# Reshaping a nanobody against a DUF3168 domain protein

The target, a DUF3168 domain-containing protein from Eubacteriales, presents a chemically mixed site. Leucines, an isoleucine, a methionine and a proline lie among glutamates and lysines on a largely helical surface. How does a binder cover the greasy groups without depriving their charged neighbours of hydrogen bonds?

The target sequence is: MINKKIIDTLKPLEIPTYYMSTGKQLDKYITFSIYNEKDTDKFDNKNLSETYYITLNYWYSNPKDLMLYKEIKQLLKENKFKFDGSNDLKDGDYYGKNLDFIYKEFI

The starting binder, a 120-residue nanobody, is: QVQLVESGGGMVQPGGSLRLSCAASGFTFSKYAMSWVRRAPGKGPEWVSDIYLLALVTWYADSVKGRFTISRDNAKNTLYLQMNSLKPEDTALYYCARKLGTFSREHDHWGQGTQVTVSS

Co-folded model of the target and the binder:
């Protein structure tokens, strides 16, 4: 399950990580959403792999916590998530760093 | 069994440099934030520096900023402290420590320490 893979991969960082959203007020946290885009590497009417497009947002309230996004990015890259771009975000009192990833899994 | 073994201490003149090493074993080194902590003669422990899991985020005590550099090599299970522009007040027993949690100031395992002595 791709959701569990993302959560387990990020667990050592000890930054609270949620699928889609959280209702809690936190100092810093991660949200992610997943698109199951495409069956890939088809053979004999069967898919050999699935490719997931992942939007991950790291939210933080203290500007000093900005640089932690680098640890998030590198940890995912070391676990076969391909980095696909980033953007700066703002939402109320939170600063945000969007990190997009692609993950391919052979079936 | 977790083991942390420091080395690289010694005597050096003021303004000199030393590089400390800490060999880690018995745990998955790359999953833990690590610290250097020092204890000067007759004093309690003083936090020196922290390094995050993948070495991309570091923190330093004000007394050592600009002079000391913490680093790690996760492939070699080794923590380092490069100490430049050493002062007599840097004289202490230097410990490698594993952080209890990434953002905790507490440590659950300590090395035996390596002595650094800065004197003319």
């Amino acid at each position: 399950m791709i959701n569990k893979k993302i959560i387990d991969t990020l667990k050592p960082l000890e930054i609270p990580t949620y699928y889609m959203s959280t209702g809690k007020q936190l100092d810093k946290y991660i949200t992610f959403s997943i698109y199951n885009e495409k069956d890939t590497d088809k053979f004999d009417n069967k898919n050999l792999s699935e490719t997931y497009y992942i939007t991950l947002n790291y939210w933080y309230s203290n500007p000093k916590d900005l640089m932690l996004y680098k640890e998030i990015k590198q940890l995912l890259k070391e676990n076969k998530f391909k980095f696909d771009g980033s953007n700066d975000l703002k939402d109320g009192d939170y600063y945000g760093k969007n990190l997009d990833f692609i993950y391919k899994e052979f079936i | 069994q977790v083991q942390l073994v420091e080395s690289g201490g010694g005597m050096v003149q003021p303004g000199g440099s030393l590089r400390l090493s800490c060999a880690a074993s018995g745990f998955t080194f790359s999953k833990y934030a690590m610290s250097w902590v020092r204890r000067a003669p007759g004093k309690g422990p003083e936090w020196v520096s922290d390094i995050y899991l993948l070495a991309l985020v570091t923190w330093y005590a004000d007394s050592v900023k600009g002079r000391f550099t913490i680093s790690r090599d996760n492939a070699k299970n080794t923590l380092y402290l490069q100490m430049n522009s050493l002062k007599p007040e840097d004289t202490a027993l230097y410990y490698c420590a594993r952080k209890l949690g990434t953002f905790s100031r507490e440590h659950d395992h300590w090395g035996q320490g390596t002595q650094v002595t800065v004197s003319s």

Every structure and outcome here is computed rather than measured, so binding is always a model's prediction. Residues are numbered sequentially along each chain, not by an antibody scheme.

At the start, the binder's CDR2 loop lies against the target helix bearing E71 and reaches target P12 and L13. Its CDR3 loop meets target E14, I15, K28 and L68. Each step mutates the current lead, the best design so far, and is compared with it.

## V57Y

Binder V57, in CDR2, rests against target M67, L68 and E71, and its backbone hydrogen-bonds to E71. Does V57Y weaken or strengthen the predicted association?

It weakens it, so valine stays. The variant cannot be placed reliably on the target; perhaps a tyrosine ring needs more room than this spot offers.

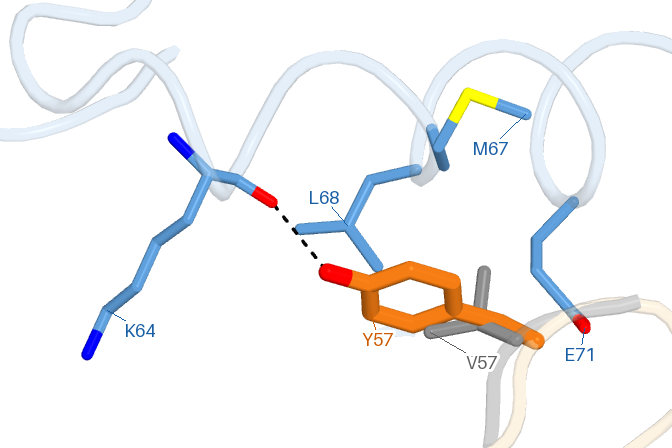
V57Y near target M67, L68 and E71, with the old side chain gray, the new one orange and target residues blue. The close-ups each come from a single predicted structure, whose polar contacts are dashed; the text goes by what most predictions agree on, which may be fewer bonds.

## Y52L

Binder Y52, in CDR2, touches target L13, L68 and E71 and hydrogen-bonds to the L13 backbone. Does Y52L gain or lose predicted affinity?

It gains a great deal and becomes the current lead. L52 touches only E71, but binder L54 now reaches target E78, and binder T102 reaches target L13. Removing the ring may let both loops settle more closely, outweighing the lost hydrogen bond.

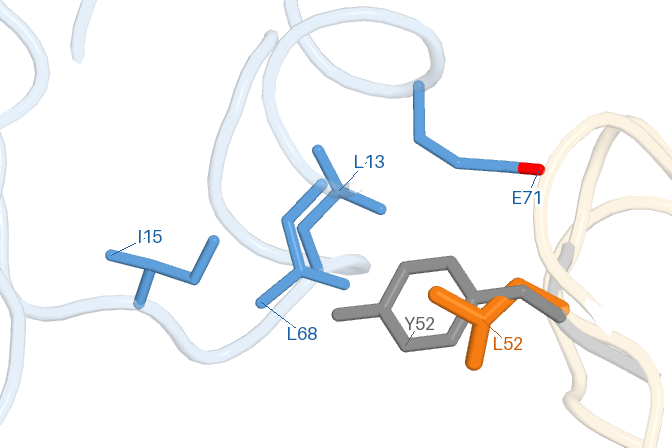
Y52L beside target L13, I15, L68 and E71.

## V57T, T102L and R105D

Binder V57 sits on target M67, L68 and E71. In CDR3, T102 lies against target L13 and E14 and hydrogen-bonds to the P12 backbone and to E14, while R105 has no lasting contact. Do V57T, T102L and R105D together improve binding?

No, predicted binding is far worse, and the set is dropped. No dependable complex emerges. Added polarity at 57 or the lost hydroxyl at 102 could be responsible, but this step cannot separate the mutations.

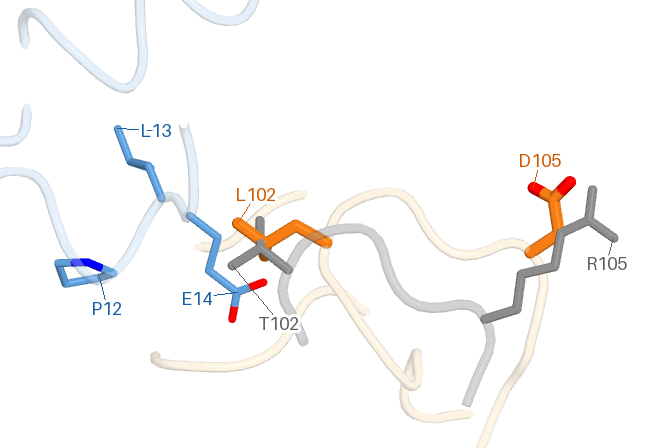
T102L and R105D, with target P12, L13 and E14.

## F103L

Binder F103, in CDR3, nestles among target I15, K28 and L68. If F103L were made, would binding suffer?

Yes, predicted binding suffers badly, and F103 stays. The model finds no convincing arrangement. Leucine is hydrophobic too, so the missing ingredient is probably the ring's reach or flat face.

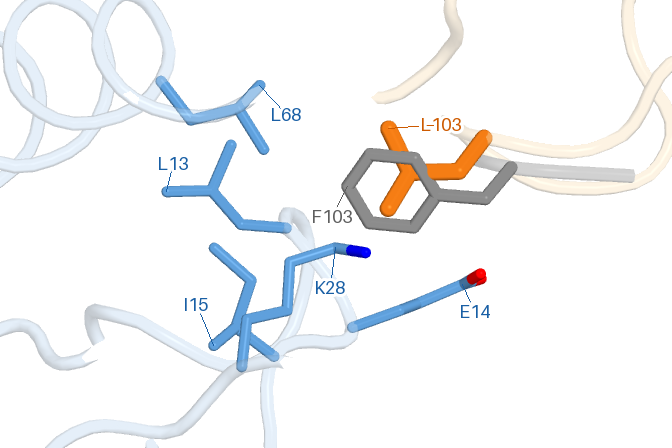
F103L among target L13, E14, I15, K28 and L68.

## L52I

Binder L52 leans on target E71. Does L52I improve complementarity at the modelled interface?

No, predicted binding worsens sharply, and leucine is kept. There are no trustworthy contacts to inspect, but isoleucine branches closer to the backbone and may fit this loop less comfortably.

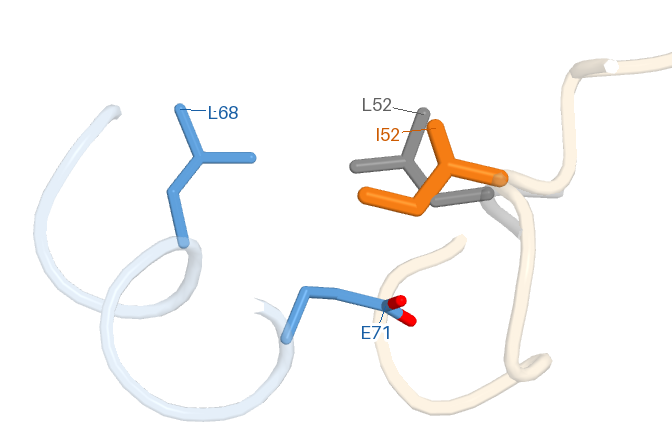
L52I next to target L68 and E71.

## K31Y, L53D and F103R

Binder K31, in CDR1, grazes target P12. L53, in CDR2, covers target P12 and L13, and F103 meets target I15, K28 and L68. Could you say whether combining K31Y, L53D and F103R is favourable?

It is predicted to be highly unfavourable, and the current lead stands. The binding geometry is left uncertain. Putting charges onto largely nonpolar patches is a plausible cause, though no single mutation can be blamed.

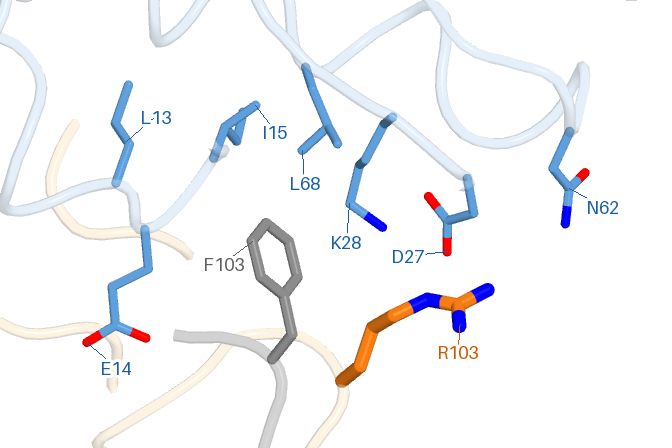
F103R, with the variant laid onto the earlier design's pose, near target I15, D27, K28 and L68.

## F103E

The ring of binder F103 touches target K28 as well as I15 and L68. Does F103E weaken or strengthen the computed association?

It weakens it greatly and is not kept. A salt bridge to K28 is conceivable, yet no reliable complex forms. The ring probably uses the lysine's hydrocarbon stem, and a carboxylate would suit I15 and L68 poorly.

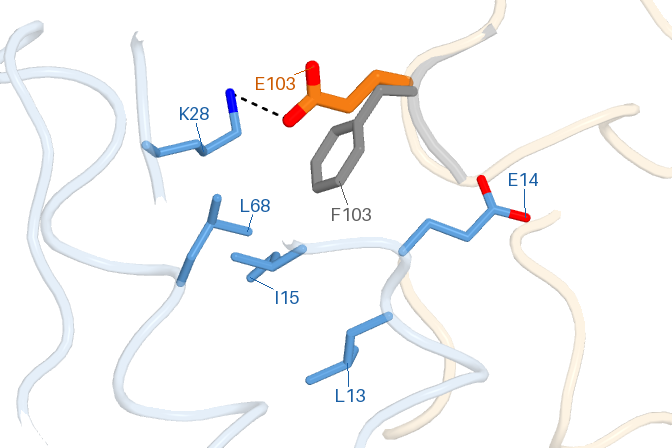
F103E facing target I15, K28 and L68.

## V57M

Binder V57 occupies the space beside target M67, L68 and E71. Does V57M gain or lose predicted affinity?

It loses heavily, so valine remains. The variant has no well-defined placement. Methionine is flexible and nonpolar, but like tyrosine it is longer than valine, which suggests that space is limited.

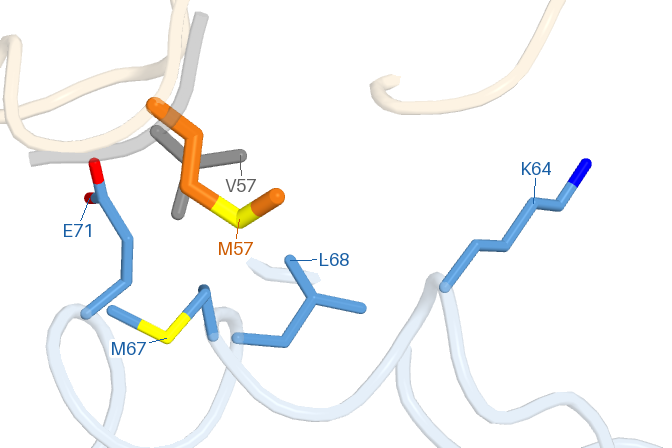
V57M beside target K64, M67, L68 and E71.

## A55G, L100A and R105D

Binder A55, in CDR2, hydrogen-bonds through its backbone to target E71, while L100 and R105 in CDR3 make no consistent target contact. Do A55G, L100A and R105D improve binding?

Yes, predicted binding improves, and all three enter the current lead. G55 keeps the backbone bond, A100 and D105 still have no regular partner on the target, and binder L54 picks up packing against E71. Glycine may ease the turn in CDR2, or the CDR3 mutations may act indirectly; the credit cannot be assigned. Notice that R105D also belongs to an earlier losing set, so a group's outcome says little about each member.

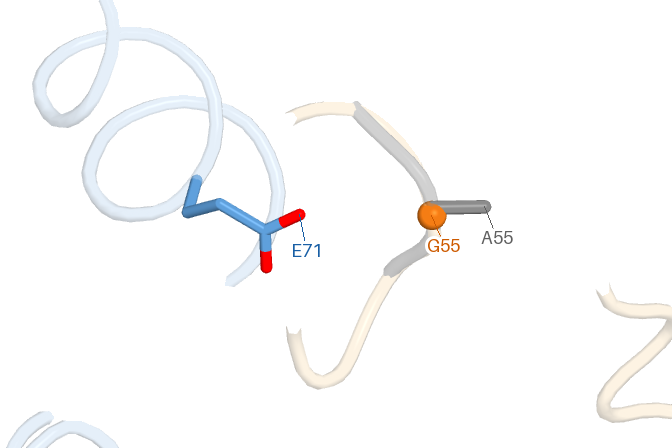
A55G next to target E71.

## L54H

Binder L54, in CDR2, lies along target E71, Q74, L75 and E78, with its backbone bonded to E71. If L54H were made, would binding suffer?

Yes, predicted binding suffers, and leucine stays. H54 keeps those contacts and even adds hydrogen bonds to E71 and E78, so the contacts alone do not explain the loss. The new bonds may fail to repay the cost of stripping water from polar groups.

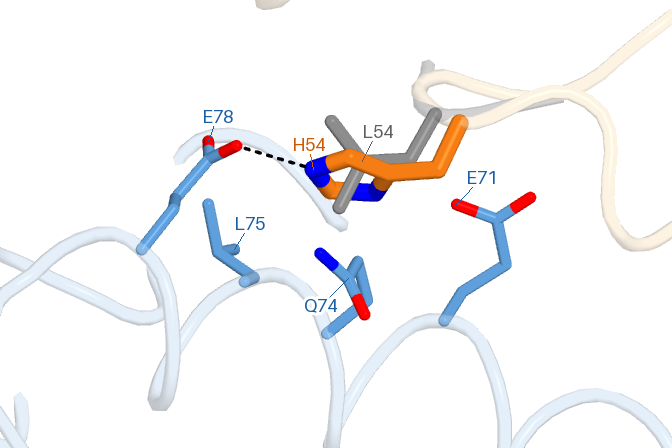
L54H against target E71, Q74, L75 and E78.

## L52K

Binder L52 rests against the acidic target residue E71. Does L52K improve complementarity?

No, computed binding is much worse, and L52 is retained. Despite the opposite charges, the model settles on no credible complex. A lysine here might be partly buried, or might disturb the bonds between E71 and the CDR2 backbone.

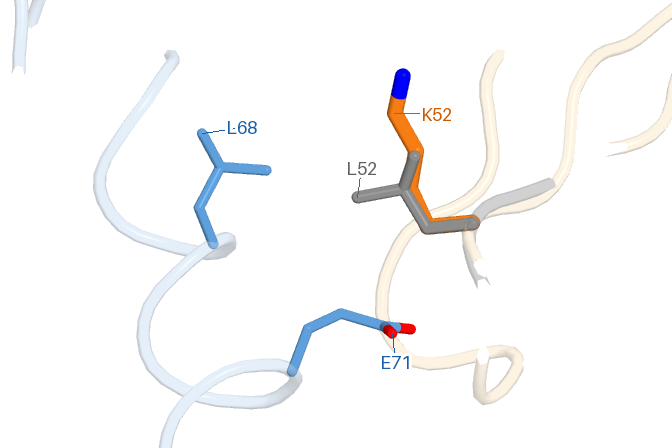
L52K, with the variant laid onto the earlier design's pose, near target L68 and E71.

## L56G, T102A and H107Y

Binder L56, in CDR2, spans target K70, E71 and Q74 and bonds to E71 through its backbone. T102 engages target P12, L13 and E14, while H107, in CDR3, has no stable contact. Would you call L56G, T102A and H107Y a favourable combination?

The prediction is strongly unfavourable, and none is carried forward. The complex is too uncertain to read. Trimming two contacting side chains probably removes useful packing and a hydrogen bond, but their shares are unknown.

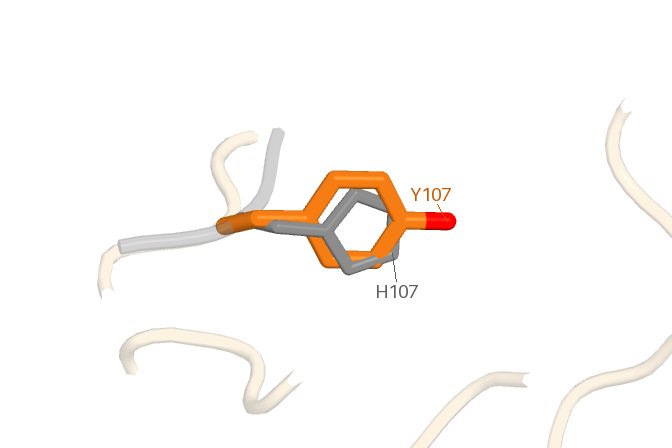
H107Y, with the variant laid onto the earlier design's pose and no target residue close enough to draw.

## K31W

In the current lead, binder K31 lies against target P12. Does K31W weaken or strengthen the modelled association?

It strengthens it, and W31 joins the current lead. The partner is still P12. Aromatic faces often stack well on proline, so the broad indole probably makes more of this contact than a flexible lysine does.

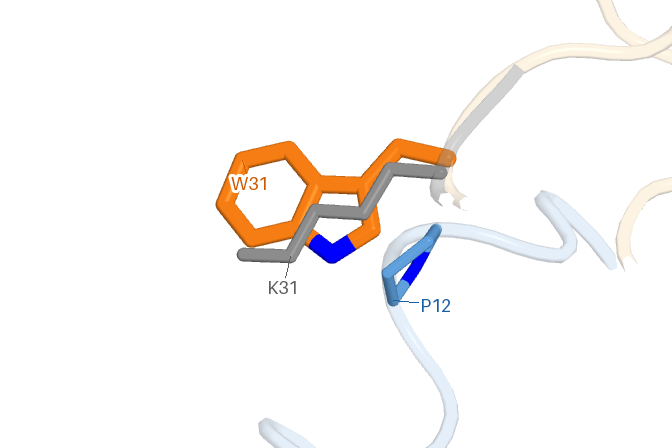
K31W beside target P12.

## L53Y, V57K and G101Y

Binder L53 covers target P12 and L13, V57 meets target M67, L68 and E71, and both backbones bond to E71. G101, in CDR3, only brushes target E14. Do L53Y, V57K and G101Y together gain or lose predicted affinity?

They lose a great deal and are set aside. No clear binding mode appears. Each mutation adds bulk, and V57K also brings charge to a greasy patch, so crowding or charge burial could be at fault.

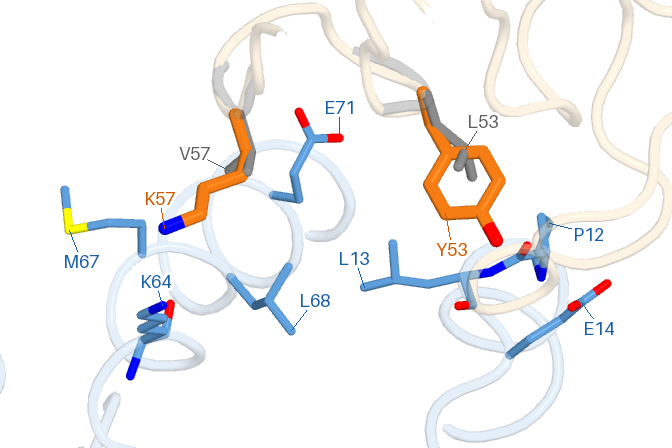
L53Y and V57K, with the variant laid onto the earlier design's pose, near target P12, L13, M67, L68 and E71.

## L52I in the W31 background

Binder L52 still touches target E71, but the current lead now carries W31, G55, A100 and D105. Does L52I improve binding in this setting?

No, predicted binding is worse, and leucine stays. This time the complex is interpretable: I52 touches E71, but neighbouring binder L53 loses its backbone bond to that glutamate. This supports the idea that branching near the backbone nudges the loop out of position.

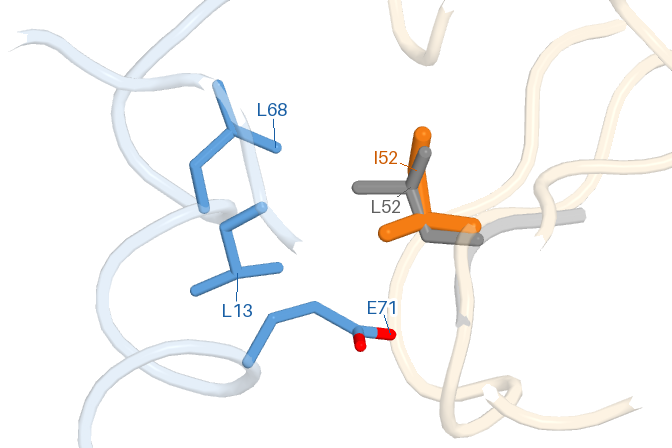
L52I with target L13, L68 and E71.

## F103R

Binder F103 remains against target I15, K28 and L68. If F103R were made on its own, would binding suffer?

Yes, predicted binding suffers severely, so F103 is kept. The variant finds no secure position. Arginine has a flat end, but its positive charge is probably unwelcome beside K28 and the hydrophobic side chains.

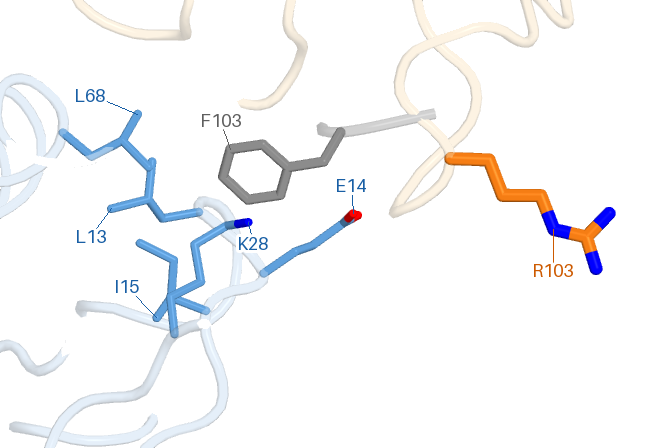
F103R, with the variant laid onto the earlier design's pose, among target I15, K28 and L68.

## L56G

Binder L56 stretches across target K70, E71 and Q74, with a backbone bond to E71. Does L56G alone improve complementarity?

No, modelled binding falls steeply, and L56 remains. No reliable interface is left to examine. Glycine removes the side chain's packing and may also loosen the loop. This mutation could account for the earlier loss alongside T102A and H107Y, leaving their effects unresolved.

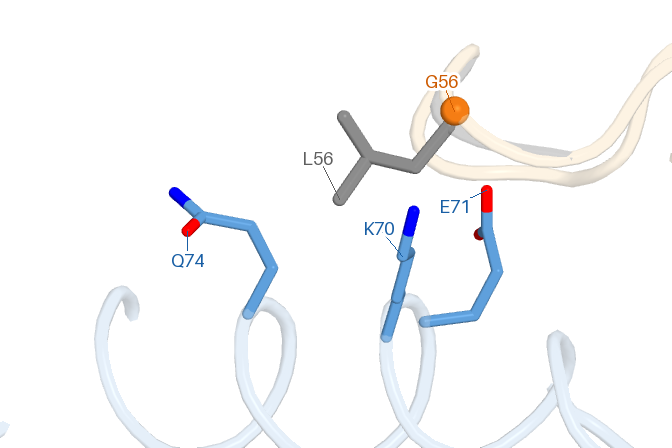
L56G, with the variant laid onto the earlier design's pose, near target K70, E71 and Q74.

## F103W

Binder F103 fills the patch formed by target I15, K28 and L68. Could you say whether F103W is a favourable change?

It is predicted to be about neutral, and the current lead keeps phenylalanine. W103 holds the same partners, adds packing on target E14 and hydrogen-bonds to the backbones of target L13 and E14. Meanwhile, binder L53 loses its backbone bond to E71. An aromatic ring seems to satisfy the patch, with the gains and the loss perhaps cancelling.

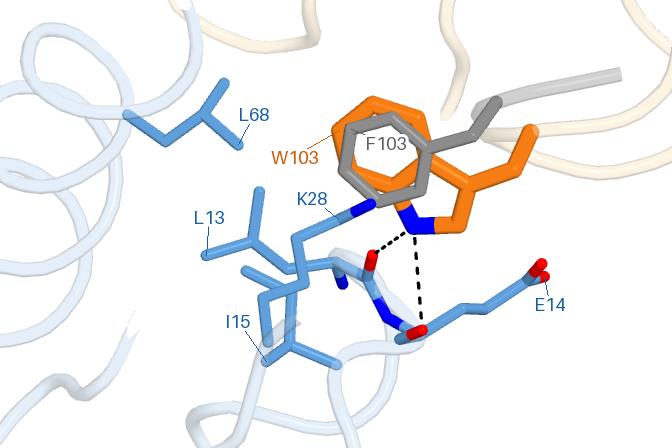
F103W among target L13, E14, I15, K28 and L68.

## The design with K31W, Y52L, A55G, L100A and R105D

The best design of the series carries these five mutations. It is predicted to bind far better than the start, and its interface is modelled with confidence.

Its sequence is: QVQLVESGGGMVQPGGSLRLSCAASGFTFSWYAMSWVRRAPGKGPEWVSDILLLGLVTWYADSVKGRFTISRDNAKNTLYLQMNSLKPEDTALYYCARKAGTFSDEHDHWGQGTQVTVSS

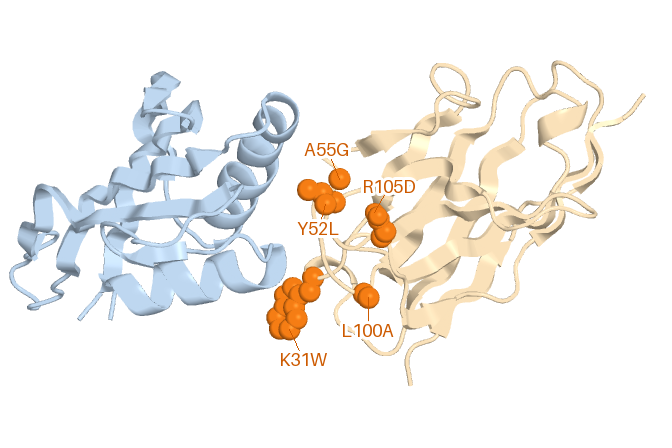
The whole final complex, with the target pale blue, the binder pale orange and side chains that differ from the start as orange spheres.

What, then, does this target want? The predictions favour a CDR2 loop whose backbone, from L53 through V57, hydrogen-bonds to target E71 while nonpolar side chains cover the surrounding surface. Leucine is preferred at binder position 52 over tyrosine, isoleucine and lysine, at 54 over histidine, and at 56 over glycine. Compact valine suits 57, with binder W59 also touching target L68.

Outside that loop, the predictions favour aromatic faces: tryptophan at binder position 31 against target P12, and phenylalanine or tryptophan at 103 against target I15, K28 and L68. Binder L53 and T102 cover the target stretch from P12 to E14 and are sensible to keep, although they, like G55, A100 and D105, are tested only in combinations.

The changes to avoid, by these predictions, are extra length at 57, a missing side chain at 56, a nonaromatic residue at 103, and a charge at 52 or 103, even when an opposite charge lies nearby. Additional side-chain hydrogen bonds are no guarantee of better predicted binding here, where close nonpolar fit appears to matter more.